Side-chain swaps in a minibinder against a bacterial kinase

This site on a bacterial kinase asks a binder to cover exposed hydrophobic side chains while accommodating the charged ones around them. The surface is mostly helical, with valine, leucine and tyrosine lying among arginine, lysine and aspartate.

The target sequence: MEAILFIGLPASGKSSFYKERFFNTHLRISLDLLKTRNRERQILNACLATDQRVVIDNTSPTRQQRGTLIEAIRAARVRYQIVGYYFQSQVNDCLRRNLERAERVPDVAIYSAAKQLELPTWEEGFDQLFYVRMHEGKFVVEEWRDEI

The starting binder, 75 residues long: NPKKSLPESKELTEARLKTMNREMVDMLRAAKADGDPAGYEELKQLHREILIDFQGMTEAQADAMVAEVEAEANQ

A model of the two together, with the target as the first chain:
């Protein structure tokens, strides 16, 4: 089983990456759609109890918040491979993309998330960890290197 | 550093500042209407930090703008 955690600012490409790579294979758990962490956890638990492949599509800015999700996934009845995707989170690029989206968030939400954002580390318990950036309208995916 | 960005034009930077300040006026009004004084002060602190960290303001410039936006929110 596979559980994927997205990490990155609003408008960093997370939803587009989901549509390109996981739309047909993984259920999407979106905090933007669910509104609360409590609902996110309840839906995650239902997915884990039914052995679903999932993508947790939210900002997940702090190691503490990611740690809570990882702990829940590790407690599932089947073993999950936990995969992290960190999306390049340059504030000005995200602000620009946000203006172009049909479903915009307040700019303050981007700034607030940027202040909270902690880079992922292997010590958090990921089985795989990737760095995602956009180049000429395409996603470039690399294995995570702590030197960033 | 994920927080660092390429330089942008002055016009684009000014437009972003106006947008953020308008959003902040609305958020301060909502916190006041909800009777949330802690949330109100947290919004002011967040505004100040954004002005310094992302708009490059001095502390004095940021404090003046926070006060200006607060005055507008209370009109």
């Amino acid at each position: 089983m596979e559980a994927i955690l997205f990490i990155g600012l609003p408008a960093s490409g997370k939803s587009s990456f989901y549509k390109e790579r996981f739309f047909n294979t993984h259920l999407r758990i979106s905090l933007d759609l669910l509104k609360t962490r409590n609902r996110e956890r309840q839906i995650l638990n239902a997915c884990l109890a039914t052995d679903q492949r999932v993508v947790i599509d939210n900002t997940s800015p702090t190691r503490q918040q990611r740690g809570t999700l990882i702990e829940a996934i590790r407690a599932a009845r089947v073993r999950y491979q936990i995969v992290g995707y960190y999306f390049q989170s340059q504030v000005n690029d995200c602000l620009r993309r946000n203006l172009e989206r049909a479903e915009r968030v307040p700019d303050v939400a981007i700034y607030s998330a940027a202040k909270q954002l902690e880079l992922p580390t292997w010590e958090e318990g990921f089985d795989q960890l990737f760095y995602v950036r956009m180049h000429e309208g395409k996603f470039v995916v690399e294995e995570w290197r702590d030197e960033i | 550093n994920p927080k660092k960005s390429l330089p942008e034009s002055k016009e684009l930077t000014e437009a972003r500042l106006k947008t953020m300040n308008r959003e902040m006026v609305d958020m301060l009004r909502a916190a006041k209407a909800d009777g949330d004084p802690a949330g109100y002060e947290e919004l002011k602190q967040l505004h100040r930090e954004i002005l310094i960290d992302f708009q490059g303001m001095t502390e004095a410039q940021a404090d003046a703008m926070v006060a200006e936006v607060e005055a507008e929110a209370n009109q």

All structures and binding effects here come from a computer model of the interface, not from measurement.

At the outset, the binder's first helix lays Arg16 against target Asn92 and Leu95, Met20 against Tyr111, and Glu23, Met24 and Met27 around Val108. Its second helix brings Leu46, Glu49, Ile50, Asp53 and Phe54 to the target's stretch from Tyr111 to Lys115. Each mutant is compared with the parent sequence, meaning the best binder so far.

With serine in place of Met20, predicted affinity decreases. The methionine rests against target Tyr111, whereas the mutant has no reliably modelled binding mode. A small polar side chain probably suits this aromatic neighbour poorly.

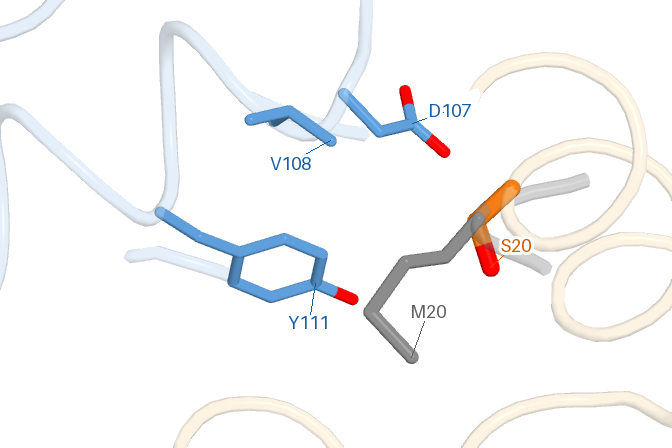
Serine in place of Met20 near target Asp107, Val108 and Tyr111, with the old side chain gray, the new one orange and target residues blue. In every panel, a dashed line is a polar contact in that particular model; some don't hold up in repeat predictions, and the text doesn't count them.

Glutamate in place of Leu12, in the first helix, is predicted to be beneficial and enters the parent sequence. Leucine makes no consistent contact, while glutamate grazes target Arg96. The binder shifts, and its Arg16 loses a hydrogen bond to target Asn92. Charge attraction may explain the gain, though the direct contact is slight.

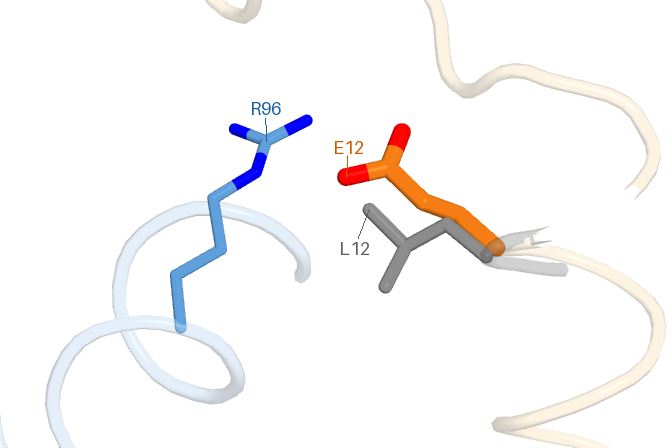
Glutamate in place of Leu12, beside target Arg96.

Asparagine in place of Lys3, in the binder's N-terminal loop, leaves predicted binding essentially unchanged. A glancing contact with target Gln90 gives way to a hydrogen bond with Tyr86, to no evident advantage, and lysine stays.

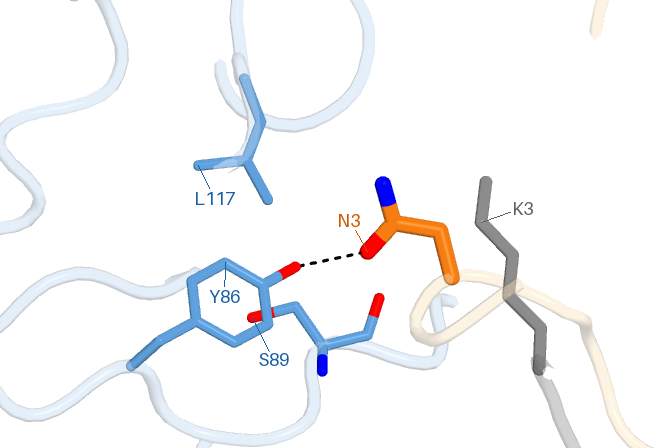
Asparagine in place of Lys3 near target Tyr86, Ser89 and Leu117, with the old binder laid onto the new pose.

Alanine in place of Glu23 is predicted to be strongly deleterious. The glutamate fits against target Pro106, Asp107 and Val108 and hydrogen bonds to the backbone of Asp107 and Val108. A methyl group cannot make those bonds, and no dependable complex emerges. They apparently outweigh any repulsion from the nearby aspartate.

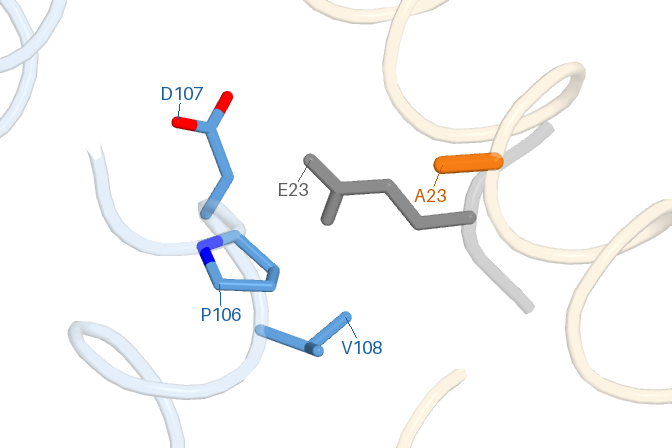
Alanine in place of Glu23, with target Pro106, Asp107 and Val108.

For isoleucine in place of Phe54, predicted affinity decreases sharply. The phenyl ring sits among target Val91, Tyr111, Ala114 and Lys115, and without it the binder's placement becomes uncertain. Isoleucine is also hydrophobic, so the ring's breadth and flatness probably matter.

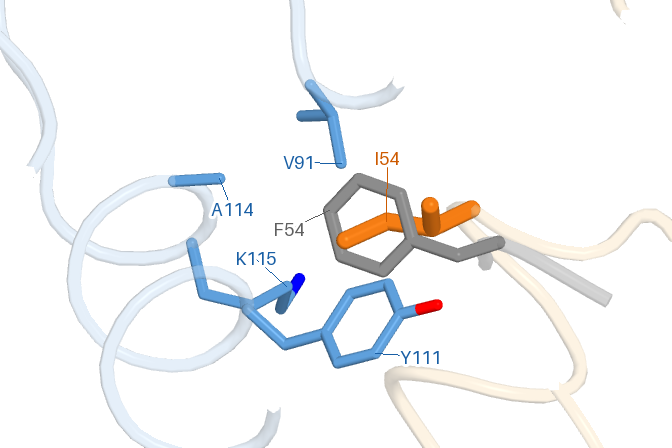
Isoleucine in place of Phe54, among target Val91, Tyr111, Ala114 and Lys115.

The next mutant has aspartate in place of Glu8 and alanine in place of Met20, and predicted binding is improved. In the loop, Glu8 only brushes target Asn92 and Arg96, but Asp8 forms a salt bridge with Arg96. Ala20 trades methionine's packing on target Tyr111 for light contact with Tyr111 and Val108. Meanwhile binder Thr19 and Ile50 settle against target Asp107 and Val108, respectively. Either swap could be responsible, and both are carried forward.

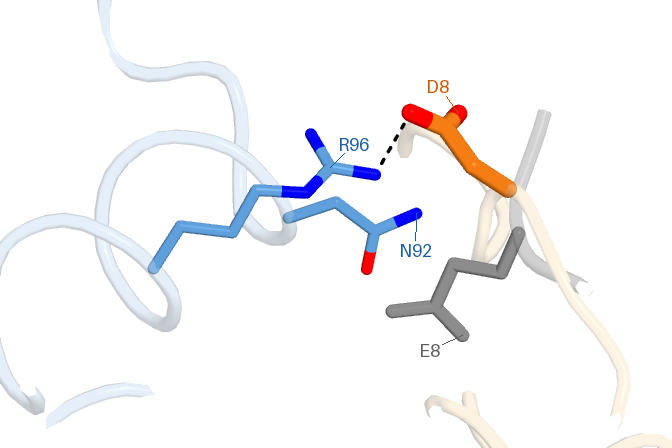
Aspartate in place of Glu8, with target Asn92 and Arg96.

Glutamate in place of Met27 greatly reduces predicted binding. Methionine covers target Pro106 and Val108, while glutamate finds no lasting partner, presumably because a carboxylate prefers water to that nonpolar patch. The losses spread to binder Glu49, Ile50 and Gln55, which give up their respective salt bridge to target Lys115, packing on Val108 and hydrogen bond to Tyr111.

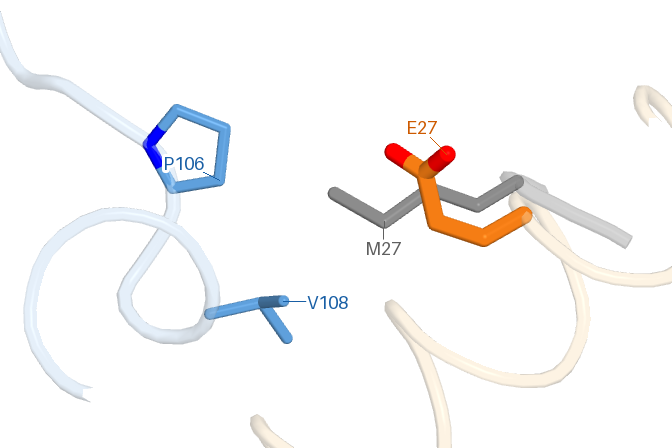
Glutamate in place of Met27, near target Pro106 and Val108.

Proline in place of Arg16 is predicted to be highly deleterious. Arginine lies along target Leu95, whereas proline merely skims Leu95, Asp107 and Tyr111. The binder moves, its Ile50 leaves target Val108, and the salt bridges that Asp8 and Glu12 make to target Arg96 in the parent sequence disappear. Proline may distort the first helix as well as removing a long side chain.

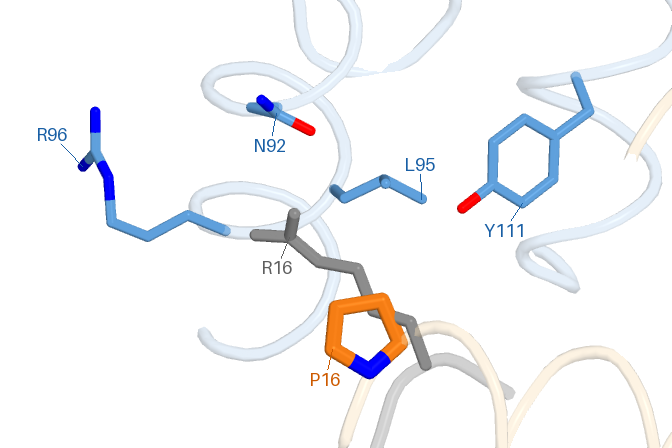
Proline in place of Arg16, with target Asn92, Leu95, Arg96 and Tyr111.

When arginine in place of Glu12 accompanies aspartate in place of Glu23, predicted affinity decreases steeply. Arg12 replaces a salt bridge with a positive charge beside target Arg96. The shorter Asp23 keeps contact with target Pro106 and the Asp107 backbone and pairs with Arg104, but lets go of Val108. As the binder repositions, Asp8 also loses its salt bridge, while Lys3 reaches target Tyr131, Trp144 and the Arg145 backbone. The new contacts evidently fail to compensate, and either swap could be at fault.

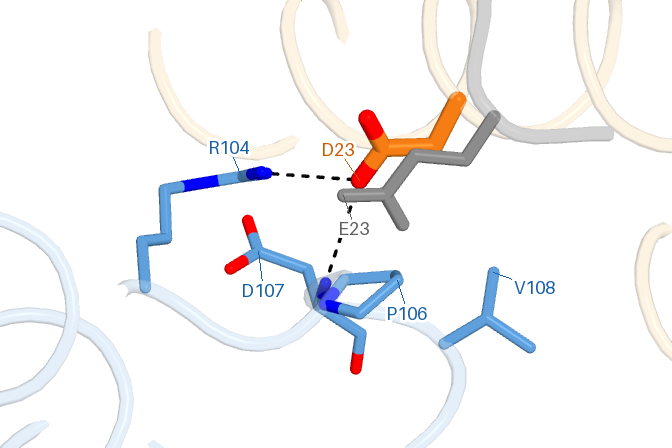
Aspartate in place of Glu23, with target Arg104, Pro106, Asp107 and Val108.

Glutamate in place of Ala20 together with histidine in place of Leu46 leaves predicted binding much reduced. In the parent sequence, Ala20 lightly touches target Val108 and Tyr111, and Leu46 leans on Ser112. The mutant cannot be placed with confidence. Both swaps add polarity to the contact face, a plausible cause, but their effects cannot be separated.

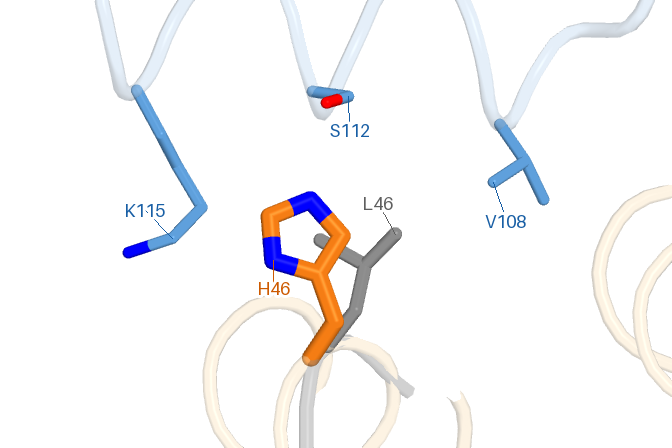
Histidine in place of Leu46 near target Val108, Ser112 and Lys115, with the mutant laid onto the earlier design's pose.

With aspartate in place of Arg16, there is a large decrease in predicted affinity. Arg16 sits close to target Arg96, so charge alone would recommend an acid, yet no convincing complex results. Arginine's long reach across target Leu95 seems to count for more than the repulsion.

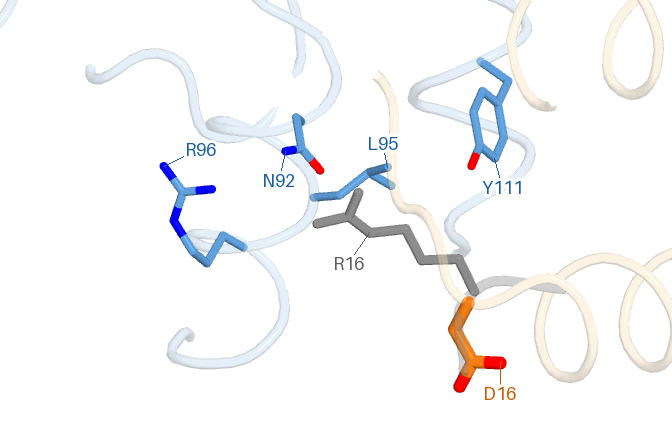
Aspartate in place of Arg16, with target Asn92, Leu95, Arg96 and Tyr111.

Asparagine in place of Met24 is predicted to be severely deleterious. Methionine presses against target Val108, and the mutant has no well-defined bound position. A short, polar amide is probably a poor partner for valine's methyl groups.

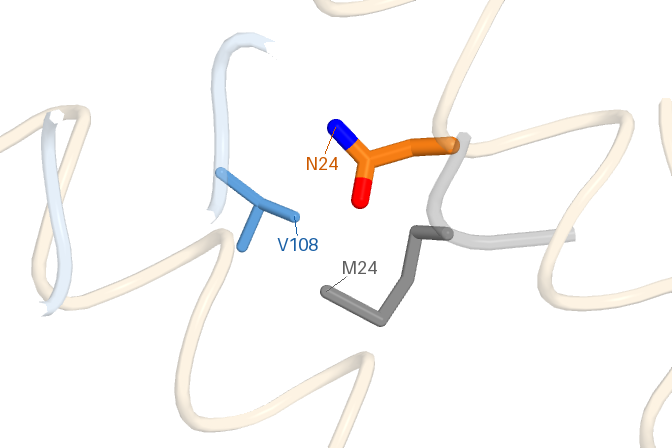
Asparagine in place of Met24, beside target Val108.

Combining serine in place of Arg16 with tryptophan in place of Glu23 sharply reduces predicted binding. The model finds no trustworthy arrangement. Serine is probably too short to cover target Leu95, and tryptophan cannot accept glutamate's hydrogen bonds from the target backbone at Asp107 and Val108. Both may contribute.

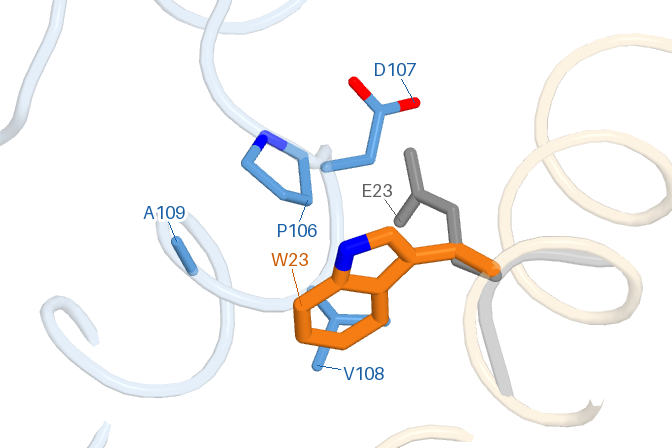
Tryptophan in place of Glu23 near target Pro106 through Ala109, with the mutant laid onto the earlier design's pose.

For leucine in place of Lys3 plus glutamate in place of Arg16, predicted affinity decreases greatly. Lys3 had only a faint contact with target Gln90, while Arg16 covered Leu95, and the mutant's binding mode is unresolved. The aspartate result makes position 16 the likelier cause, although this pair does not isolate it.

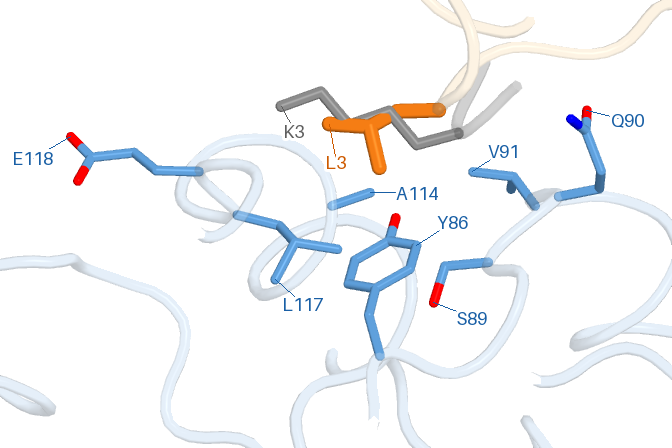
Leucine in place of Lys3, with target residues including Tyr86, Gln90 and Leu117.

Glycine in place of Thr13 with leucine in place of Ala20 is predicted to be beneficial, and both join the parent sequence. Position 13, in the first helix, has no persistent target contact before or after. Alanine grazes target Val108 and Tyr111, and leucine only Val108. Binder Lys3 gains packing on target Lys115, but Met24 and Ile50 lose theirs on Val108, as does Met27 on Pro106. These contacts do not explain the improvement.

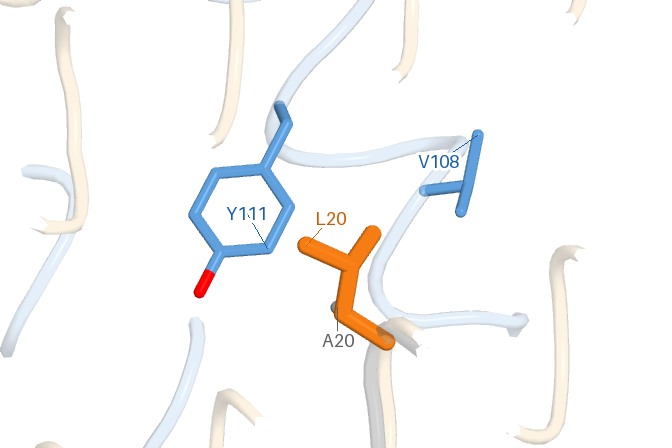
Leucine in place of Ala20, with target Val108 and Tyr111.

Glutamine in place of Lys3 is predicted to be about neutral, so lysine is retained. The swap exchanges contact with target Lys115 for packing on Ala114 and a hydrogen bond to the Leu117 backbone, while binder Leu46 picks up Lys115. The loop seems to have comparable ways of meeting the target.

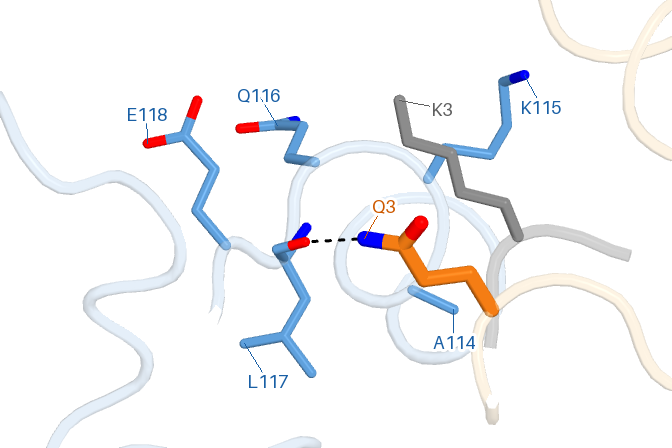
Glutamine in place of Lys3, alongside target Ala114 through Glu118.

The best design overall carries Asp8, Glu12, Gly13 and Leu20. Its interface is confidently modelled, and its predicted binding is greatly improved over the start.

Its sequence: NPKKSLPDSKEEGEARLKTLNREMVDMLRAAKADGDPAGYEELKQLHREILIDFQGMTEAQADAMVAEVEAEANQ

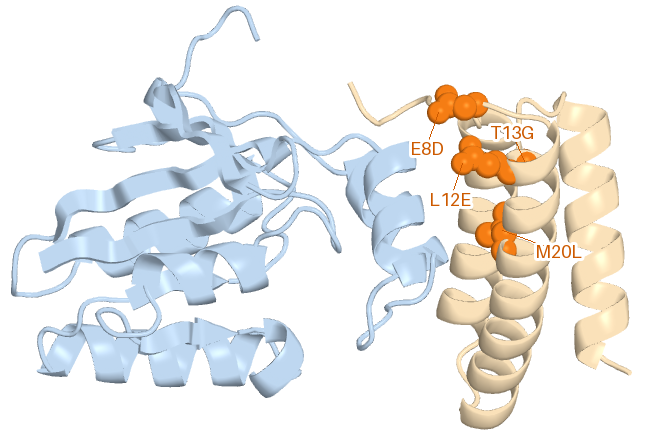
The whole final complex, target pale blue and binder pale orange, with side chains that differ from the start as orange spheres.

The predictions favor a binder that covers the target's Val108 and Tyr111 region with nonpolar side chains: an aromatic ring at binder position 54, and methionine over the polar residues tried at 24 and 27, although Met24 no longer packs there in the final model. They also favor glutamate at 23, long enough to reach the target backbone at Asp107 and Val108, and arginine at 16, lying across target Asn92 and Leu95. Binder position 20 accommodates nonpolar residues of different sizes, and position 3 tolerates polar amides.

Around that centre, the preferred design meets basic residues with acids: binder Asp8 and Glu12 face target Arg96, and Glu49 and Asp53, neither of which is varied, face Lys115. The predictions argue against polar swaps on the hydrophobic face, proline or an acid at 16, and shortening Glu23. A nearby like charge is not, in these models, sufficient reason to remove a side chain that packs well or hydrogen bonds to the target backbone.